# Tuning a nanobody against PqqD

The surface this nanobody covers on bacterial PqqD, the peptide chaperone of pyrroloquinoline quinone biosynthesis, combines short stretches of helix with adjoining loops. It offers exposed backbone, a patch of nonpolar side chains and an acidic residue. All structures and outcomes here are computed, and none is confirmed by experiment.

Target sequence: MSPASAAAVPRVAPKARLQWDDVRNRHVLLYPEGLVILNHTGAEILGVCDGVRSLAEIVATLEQRYGASGLEPDVCALLDGLAAKGLVLYGP

Starting nanobody: QVQLVESGGGLVQAGGSLRLSCAVSGRIDSGAYVGWFRQAPGKEREFVATIKWSSDTTLYADSVKGRFTISRDTAKNMVFLQMNSLKIEDTALYYCAVAEDADLYNAKDAASYAYWGQGTQVTVSS

Computed backbone of the complex, before any changes:
């Protein structure tokens, strides 16, 4: 699987579900074989991975939301890591 | 075990420029934020700018956007604040600080920062 590009359109895989874990007091991405623990920013990134917005649009949305710049490498690293586990899928 | 030393403060006329430096001794984790805060007399300490050590992620207070630029030199273990178009309201003691466990939503909060320098004074005159 190739690394994410700016035009890639990510979405959370159908087998996975983003939710808050009351036991751990953490955001998690749940799937049948386990879970991935997320920090608040990771959950925010996945929350805008809707299968419609491109990677570039996701980065721009988060940069505007937080008043931040230079987010793309961190967003790419998260999404590529999850895609390697089949938990994030890239469309056209 | 992180120590911070600020320099570059001084007296400058409104509209002028200054460049602050922060030398960091000790190890900075790749996910850490290194930022600048300021405190004017009689006011609470306020956020100015911060940068993620491992990347180009930067955040600015609205009052300084477009005028101030934060940058880092990982080889020299330094962080800089280039301050342009200075205003009288920018007069303050400027602190460098490190947050080892910050995230985007709390990287602007002084409470996230565990290590602080002693500050460098910036005075902007008319």
């Amino acid at each position: 699987m190739s690394p994410a590009s700016a035009a890639a359109v990510p979405r959370v895989a159908p087998k996975a579900r983003l939710q808050w874990d009351d036991v751990r007091n953490r955001h998690v991405l749940l799937y049948p074989e386990g879970l991935v623990i997320l920090n608040h920013t990771g959950a925010e990134i996945l929350g805008v991975c809707d299968g419609v917005r491109s990677l570039a649009e996701i980065v721009a949305t988060l940069e505007q939301r937080y008043g931040a710049s230079g987010l793309e490498p961190d967003v790419c690293a998260l999404l590529d890591g999850l895609a390697a586990k089949g938990l994030v899928l890239y469309g056209p | 075990q992180v120590q911070l030393v600020e320099s570059g403060g001084g007296l400058v006329q409104a509209g002028g420029s200054l460049r602050l430096s922060c030398a960091v001794s000790g190890r900075i984790d790749s996910g850490a934020y290194v930022g600048w805060f300021r405190q004017a007399p009689g006011k609470e300490r306020e956020f100015v700018a911060t940068i993620k050590w491992s990347s180009d992620t930067t955040l600015y207070a609205d009052s300084v956007k477009g005028r101030f630029t934060i940058s880092r030199d990982t080889a020299k273990n330094m962080v800089f604040l280039q301050m342009n178009s200075l205003k009288i309201e920018d007069t303050a003691l400027y602190y460098c600080a490190v947050a080892e466990d910050a995230d985007l939503y709390n990287a602007k909060d002084a409470a996230s920062y565990a290590y602080w320098g002693q500050g460098t004074q910036v005075t902007v005159s008319s």

Numbering runs sequentially along each chain, without an antibody scheme. Initially, the binder's CDR2 lies along the target from Ala68 to Asp74, while CDR3 meets target Asn39, His40, Thr41, Tyr66 and Leu71. Each design is made from, and compared with, the incumbent, the best design so far.

## Design 1: L104G

The L104G variant is predicted to engage the target less strongly than the incumbent. In CDR3, Leu104 packs against target Thr41, Tyr66 and Leu71. Glycine removes that side chain and loosens the backbone, which may explain why no reliable pose emerges.

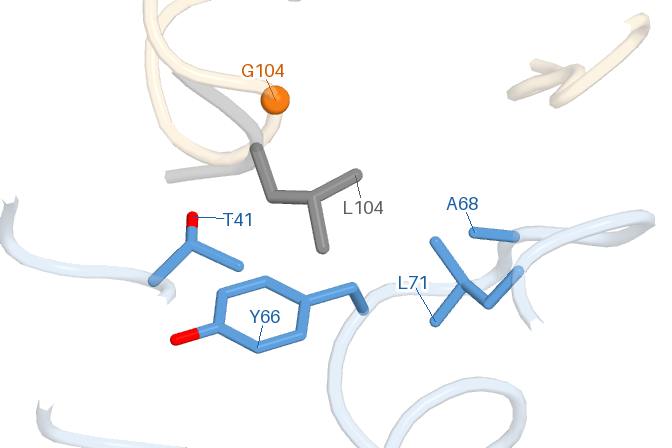
L104G, overlaid on the earlier pose near target Thr41, Tyr66, Ala68 and Leu71, with the old side chain gray, the new orange and target residues blue. Here and below, any dashes link polar atoms that lie close in one sampled model; only those that persist from model to model count as bonds in the text.

## Design 2: K52N

Our model suggests that K52N hinders recognition of the target. Lys52 of CDR2 forms a salt bridge with target Asp74. Asparagine is shorter and uncharged, and the complex becomes uncertain, probably for want of that pairing.

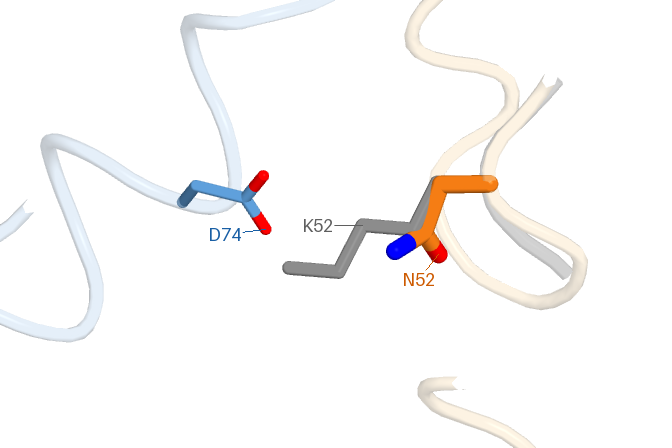
K52N beside target Asp74.

## Design 3: S55H and K108W

Together, S55H and K108W weaken predicted binding. Ser55 of CDR2 only grazes target Gly70 and Asp74, and Lys108 of CDR3 brushes target Tyr66. Either new ring might crowd the interface, but without a dependable pose the cause stays open.

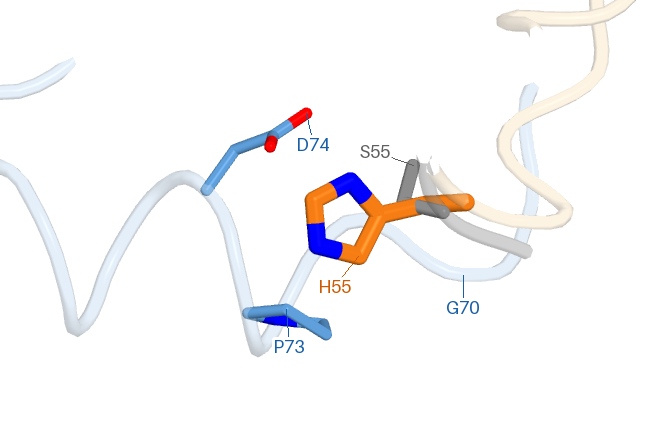
S55H near target Gly70, Pro73 and Asp74.

## Design 4: T57H and T58W

For this binder, T57H with T58W is expected to hinder binding. In CDR2, Thr57 packs on target Leu71 and hydrogen-bonds to Asp74 and the Gly70 backbone, while Thr58 pairs backbones with target Ser69. The variant cannot be placed confidently; rings may fit poorly so close to the target.

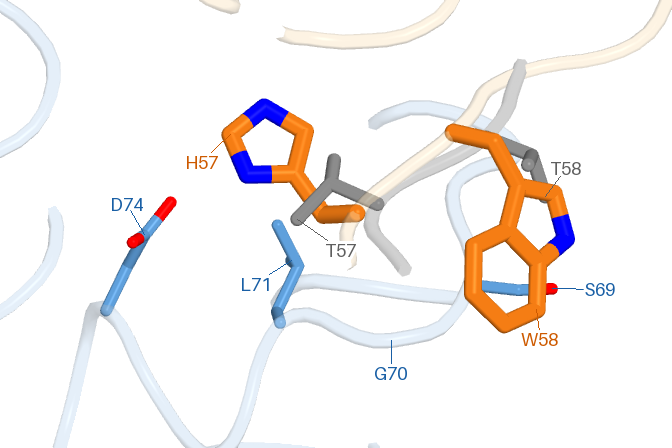
T57H and T58W with target Ser69, Gly70, Leu71 and Asp74.

## Design 5: S55I

The S55I variant engages the target less strongly than the incumbent in the prediction. No trustworthy pose results. Although Ser55 makes little contact, a bulky nonpolar replacement may be unwelcome beside the charge of target Asp74.

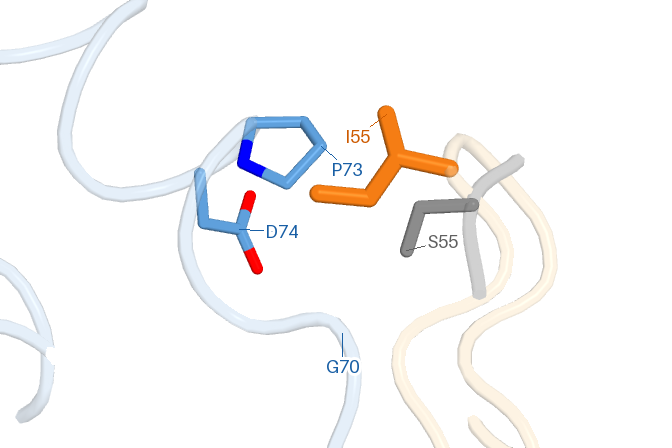
S55I near target Gly70, Pro73 and Asp74.

## Design 6: D56T

Our model suggests that D56T enhances recognition. Asp56 of CDR2 merely skims target Ser69 and Gly70, whereas threonine packs on Gly70 and hydrogen-bonds to its backbone. Binder Thr57 also gains a backbone bond there. A small neutral side chain seems to suit this exposed loop, and the design becomes the incumbent.

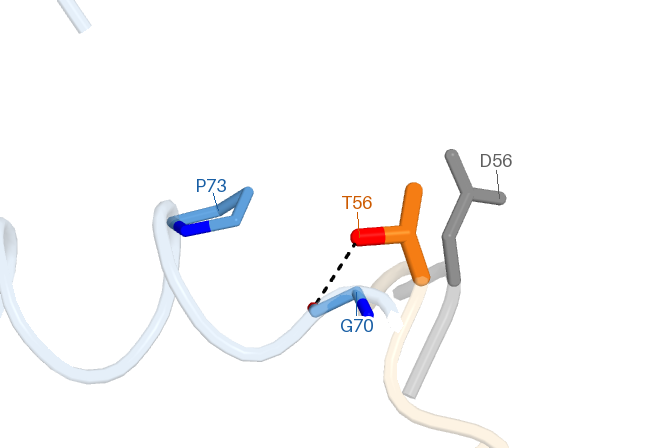
D56T near target Gly70 and Pro73.

## Design 7: T57V and T58I

T57V with T58I improves predicted binding. Val57 still packs on target Leu71 but loses threonine's hydrogen bonds to Gly70 and Asp74, and binder Lys52 stops packing on Asp74. Ile58 keeps the backbone bond to target Ser69. These contacts do not explain the gain. Both mutations are carried forward.

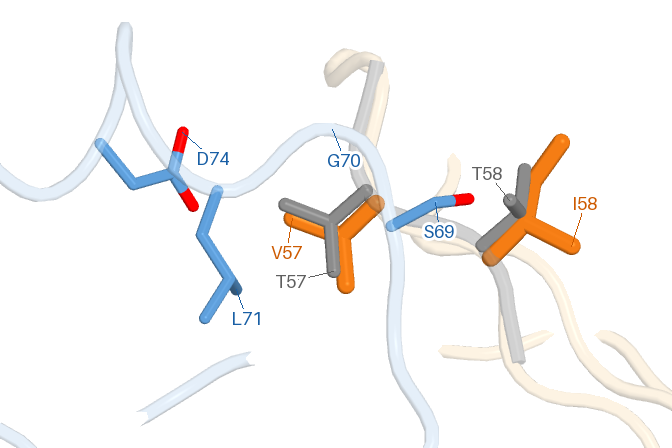
T57V and T58I with target Ser69, Gly70, Leu71 and Asp74.

## Design 8: I58T, N106T and K108R

For this binder, I58T, N106T and K108R together greatly hinder predicted binding. Position 58 keeps its bond to target Ser69, position 106 in CDR3 has no lasting contact, and Arg108, like lysine, bonds to the target's Tyr66 backbone. Binder Thr56 stops packing on target Gly70, hinting at a shift in CDR2, but no single mutation can be blamed.

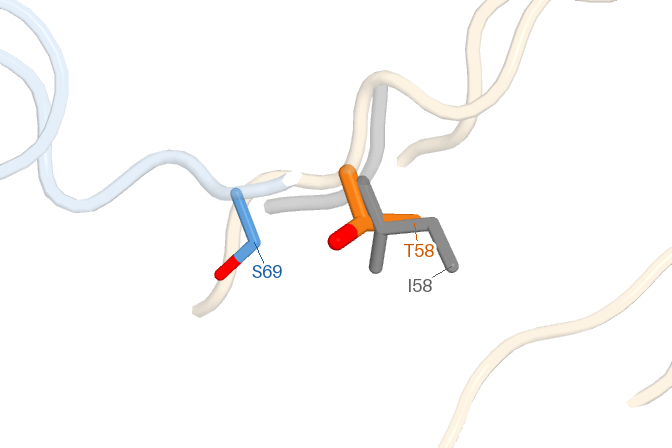
I58T beside target Ser69.

## Design 9: Y33F, S54G, Y105P and K108R

The variant carrying Y33F, S54G, Y105P and K108R is predicted to engage the target more strongly than the incumbent. Positions 33 (CDR1) and 54 (CDR2) make no persistent contact. In CDR3, Pro105 packs on target His40 and Tyr66, where tyrosine reached only His40. Arg108, with more hydrogen-bond donors than lysine, adds the target's Gly67 backbone to that of Tyr66. Binder Asp103 gains a bond to target Asn39. Credit cannot be divided, and all four mutations stay.

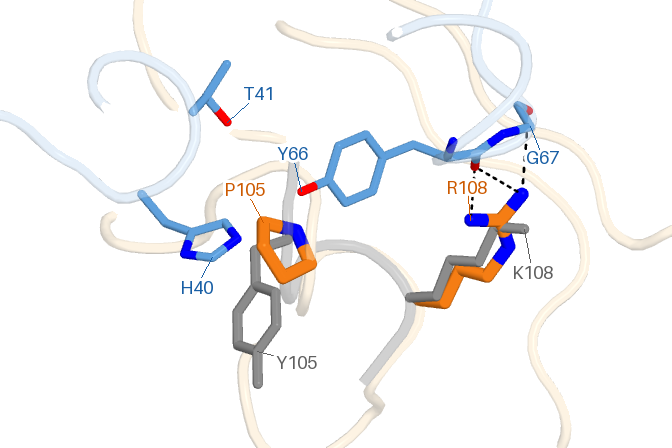
Y105P and K108R with target His40, Thr41, Tyr66 and Gly67.

## Design 10: R108Y

Our model suggests that R108Y hinders recognition. Arginine's bonds to the backbone of target Tyr66 and Gly67 disappear, and tyrosine finds no stable contact. This helix end appears to prefer a flexible, positively charged donor.

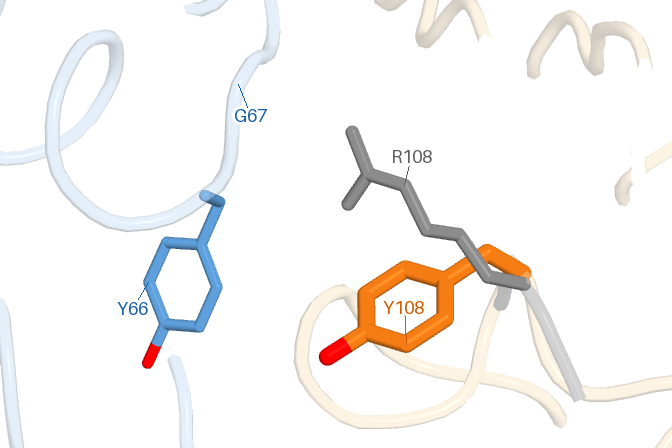
R108Y near target Tyr66 and Gly67.

## Design 11: K52N and L104F

K52N with L104F greatly weakens predicted binding. Asn52 loses the salt bridge to target Asp74, while Phe104 retains leucine's packing partners. Binder Tyr60 and Pro105 gain contacts with target Gly67 and Glu44, respectively, but Asp103 and Arg108 lose their bonds to the backbone of target His40 and Gly67. Since K52N is unfavorable alone, phenylalanine's share is unclear.

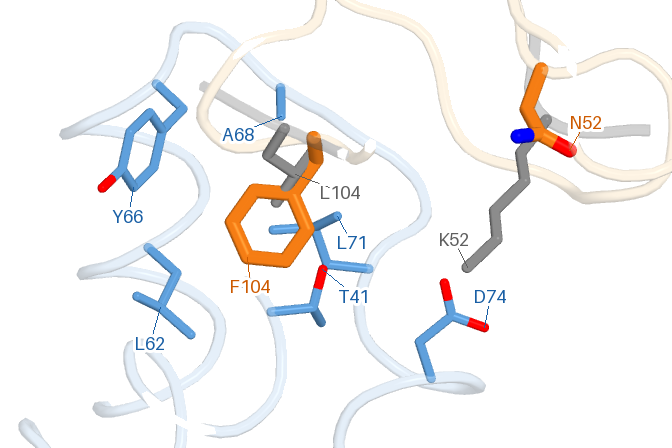
L104F and K52N with target Thr41, Leu62, Tyr66, Ala68, Leu71 and Asp74.

## Design 12: S55Y and L104R

For this binder, S55Y with L104R is expected to hinder binding severely. No credible pose is found. Arginine would bring charge to the largely nonpolar patch that Leu104 covers, and tyrosine adds bulk near target Asp74. Either could be responsible.

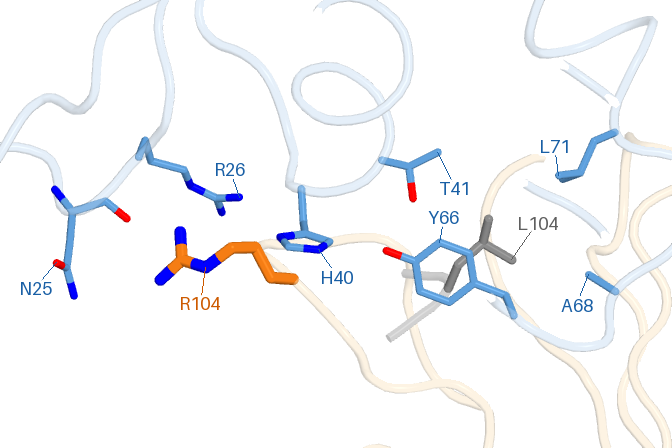
L104R, overlaid on the earlier pose near target Asn25, Arg26, His40, Thr41, Tyr66, Ala68 and Leu71.

## Design 13: P105Y

The P105Y variant is predicted to engage the target about as strongly as the incumbent. Both rings pack on target His40 and Tyr66, so proline is probably not the main source of the gain in Design 9. Pro105 stays.

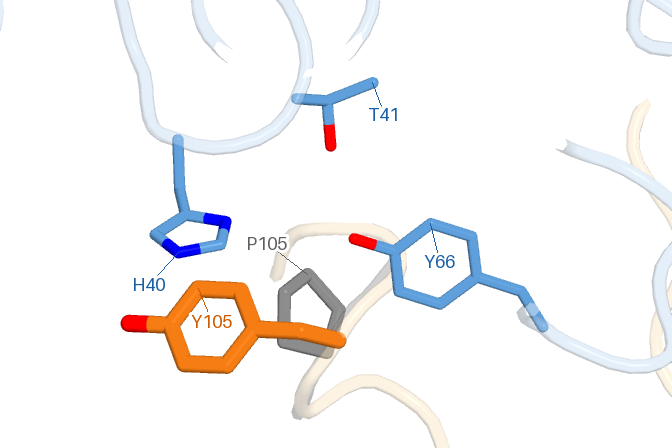
P105Y with target His40, Thr41 and Tyr66.

## Design 14: N106T, A107V and A111S

Our model suggests that N106T, A107V and A111S together enhance recognition. None of these CDR3 positions contacts the target consistently, before or after, so any effect is presumably indirect, perhaps through loop shape. The design becomes the incumbent.

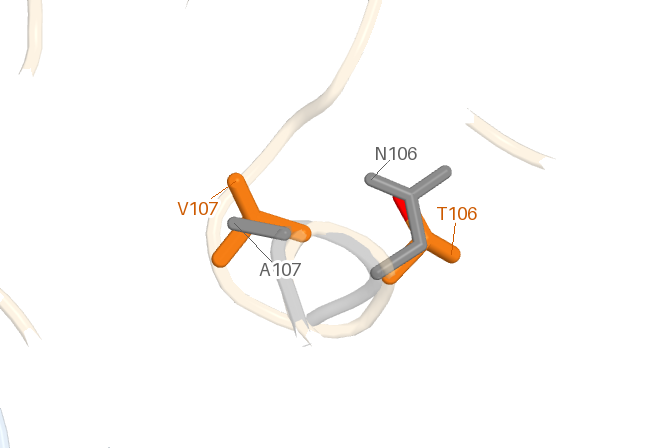
N106T and A107V, with no target residue close enough to be drawn.

## Design 15: P105I

P105I weakens predicted binding. Isoleucine still packs on target His40 and Tyr66, but binder Asp103 loses its packing on target Asn39 and its hydrogen bonds to Thr41. The branched side chain may displace the loop in a way that neither proline nor tyrosine does.

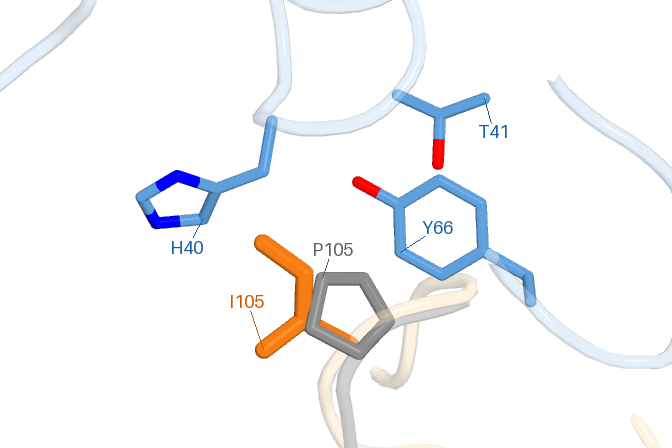
P105I with target His40, Thr41 and Tyr66.

## Design 16: V57T

For this binder, V57T is roughly binding-neutral in the prediction. Threonine keeps the packing on target Leu71 and restores hydrogen bonds to Gly70 and Asp74, and binder Lys52 packs on Asp74 again. Those bonds may only repay the cost of shedding water. The tie points to T58I as the likelier contributor in Design 7, although the background differs. Val57 stays.

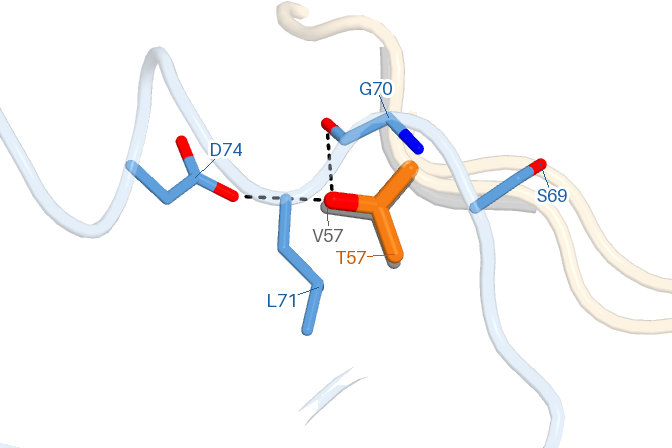
V57T with target Ser69, Gly70, Leu71 and Asp74.

## What the target wants from a binder

Design 14 is the best overall. It carries Y33F, S54G, D56T, T57V, T58I, Y105P, N106T, A107V, K108R and A111S. Its predicted binding is far better than that of the starting nanobody, with moderate confidence in the interface.

Final sequence: QVQLVESGGGLVQAGGSLRLSCAVSGRIDSGAFVGWFRQAPGKEREFVATIKWGSTVILYADSVKGRFTISRDTAKNMVFLQMNSLKIEDTALYYCAVAEDADLPTVRDASSYAYWGQGTQVTVSS

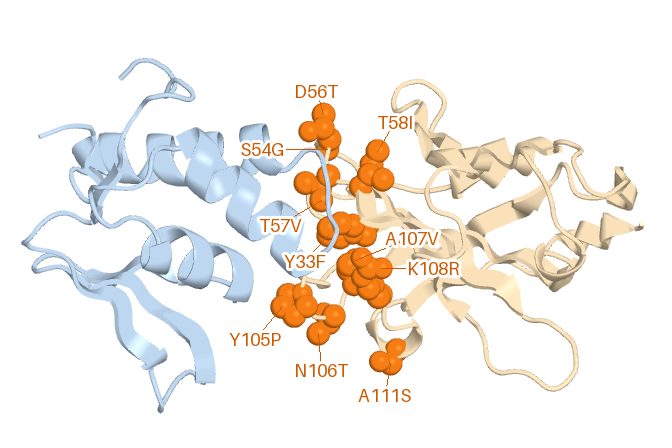
The final complex, with the target pale blue, the binder pale orange and side chains that differ from the start as orange spheres.

In CDR2, the predictions favor Lys52 for its salt bridge to target Asp74, and the small, polar Ser55, which finally hydrogen-bonds to the same residue. They favor threonine at 56 against target Gly70, valine or threonine at 57 against Leu71, and probably isoleucine at 58, whose backbone pairs with Ser69.

In CDR3, they favor Leu104 on the target's Thr41, Tyr66 and Leu71 patch, proline or tyrosine at 105 against His40 and Tyr66, and a positive donor such as Arg108 for the Tyr66 and Gly67 backbone. Binder Asp103 bonds to target Asn39, His40 and Thr41, and binder Leu59 packs on target Ala68, although neither is tested by mutation.

The predictions argue against removing the charge at binder position 52 or the side chain at 104, and against isoleucine at 55 or 105 and tyrosine at 108. Large rings at 55, 57 and 58 and arginine at 104 also look unfavorable, though they are seen only alongside other mutations.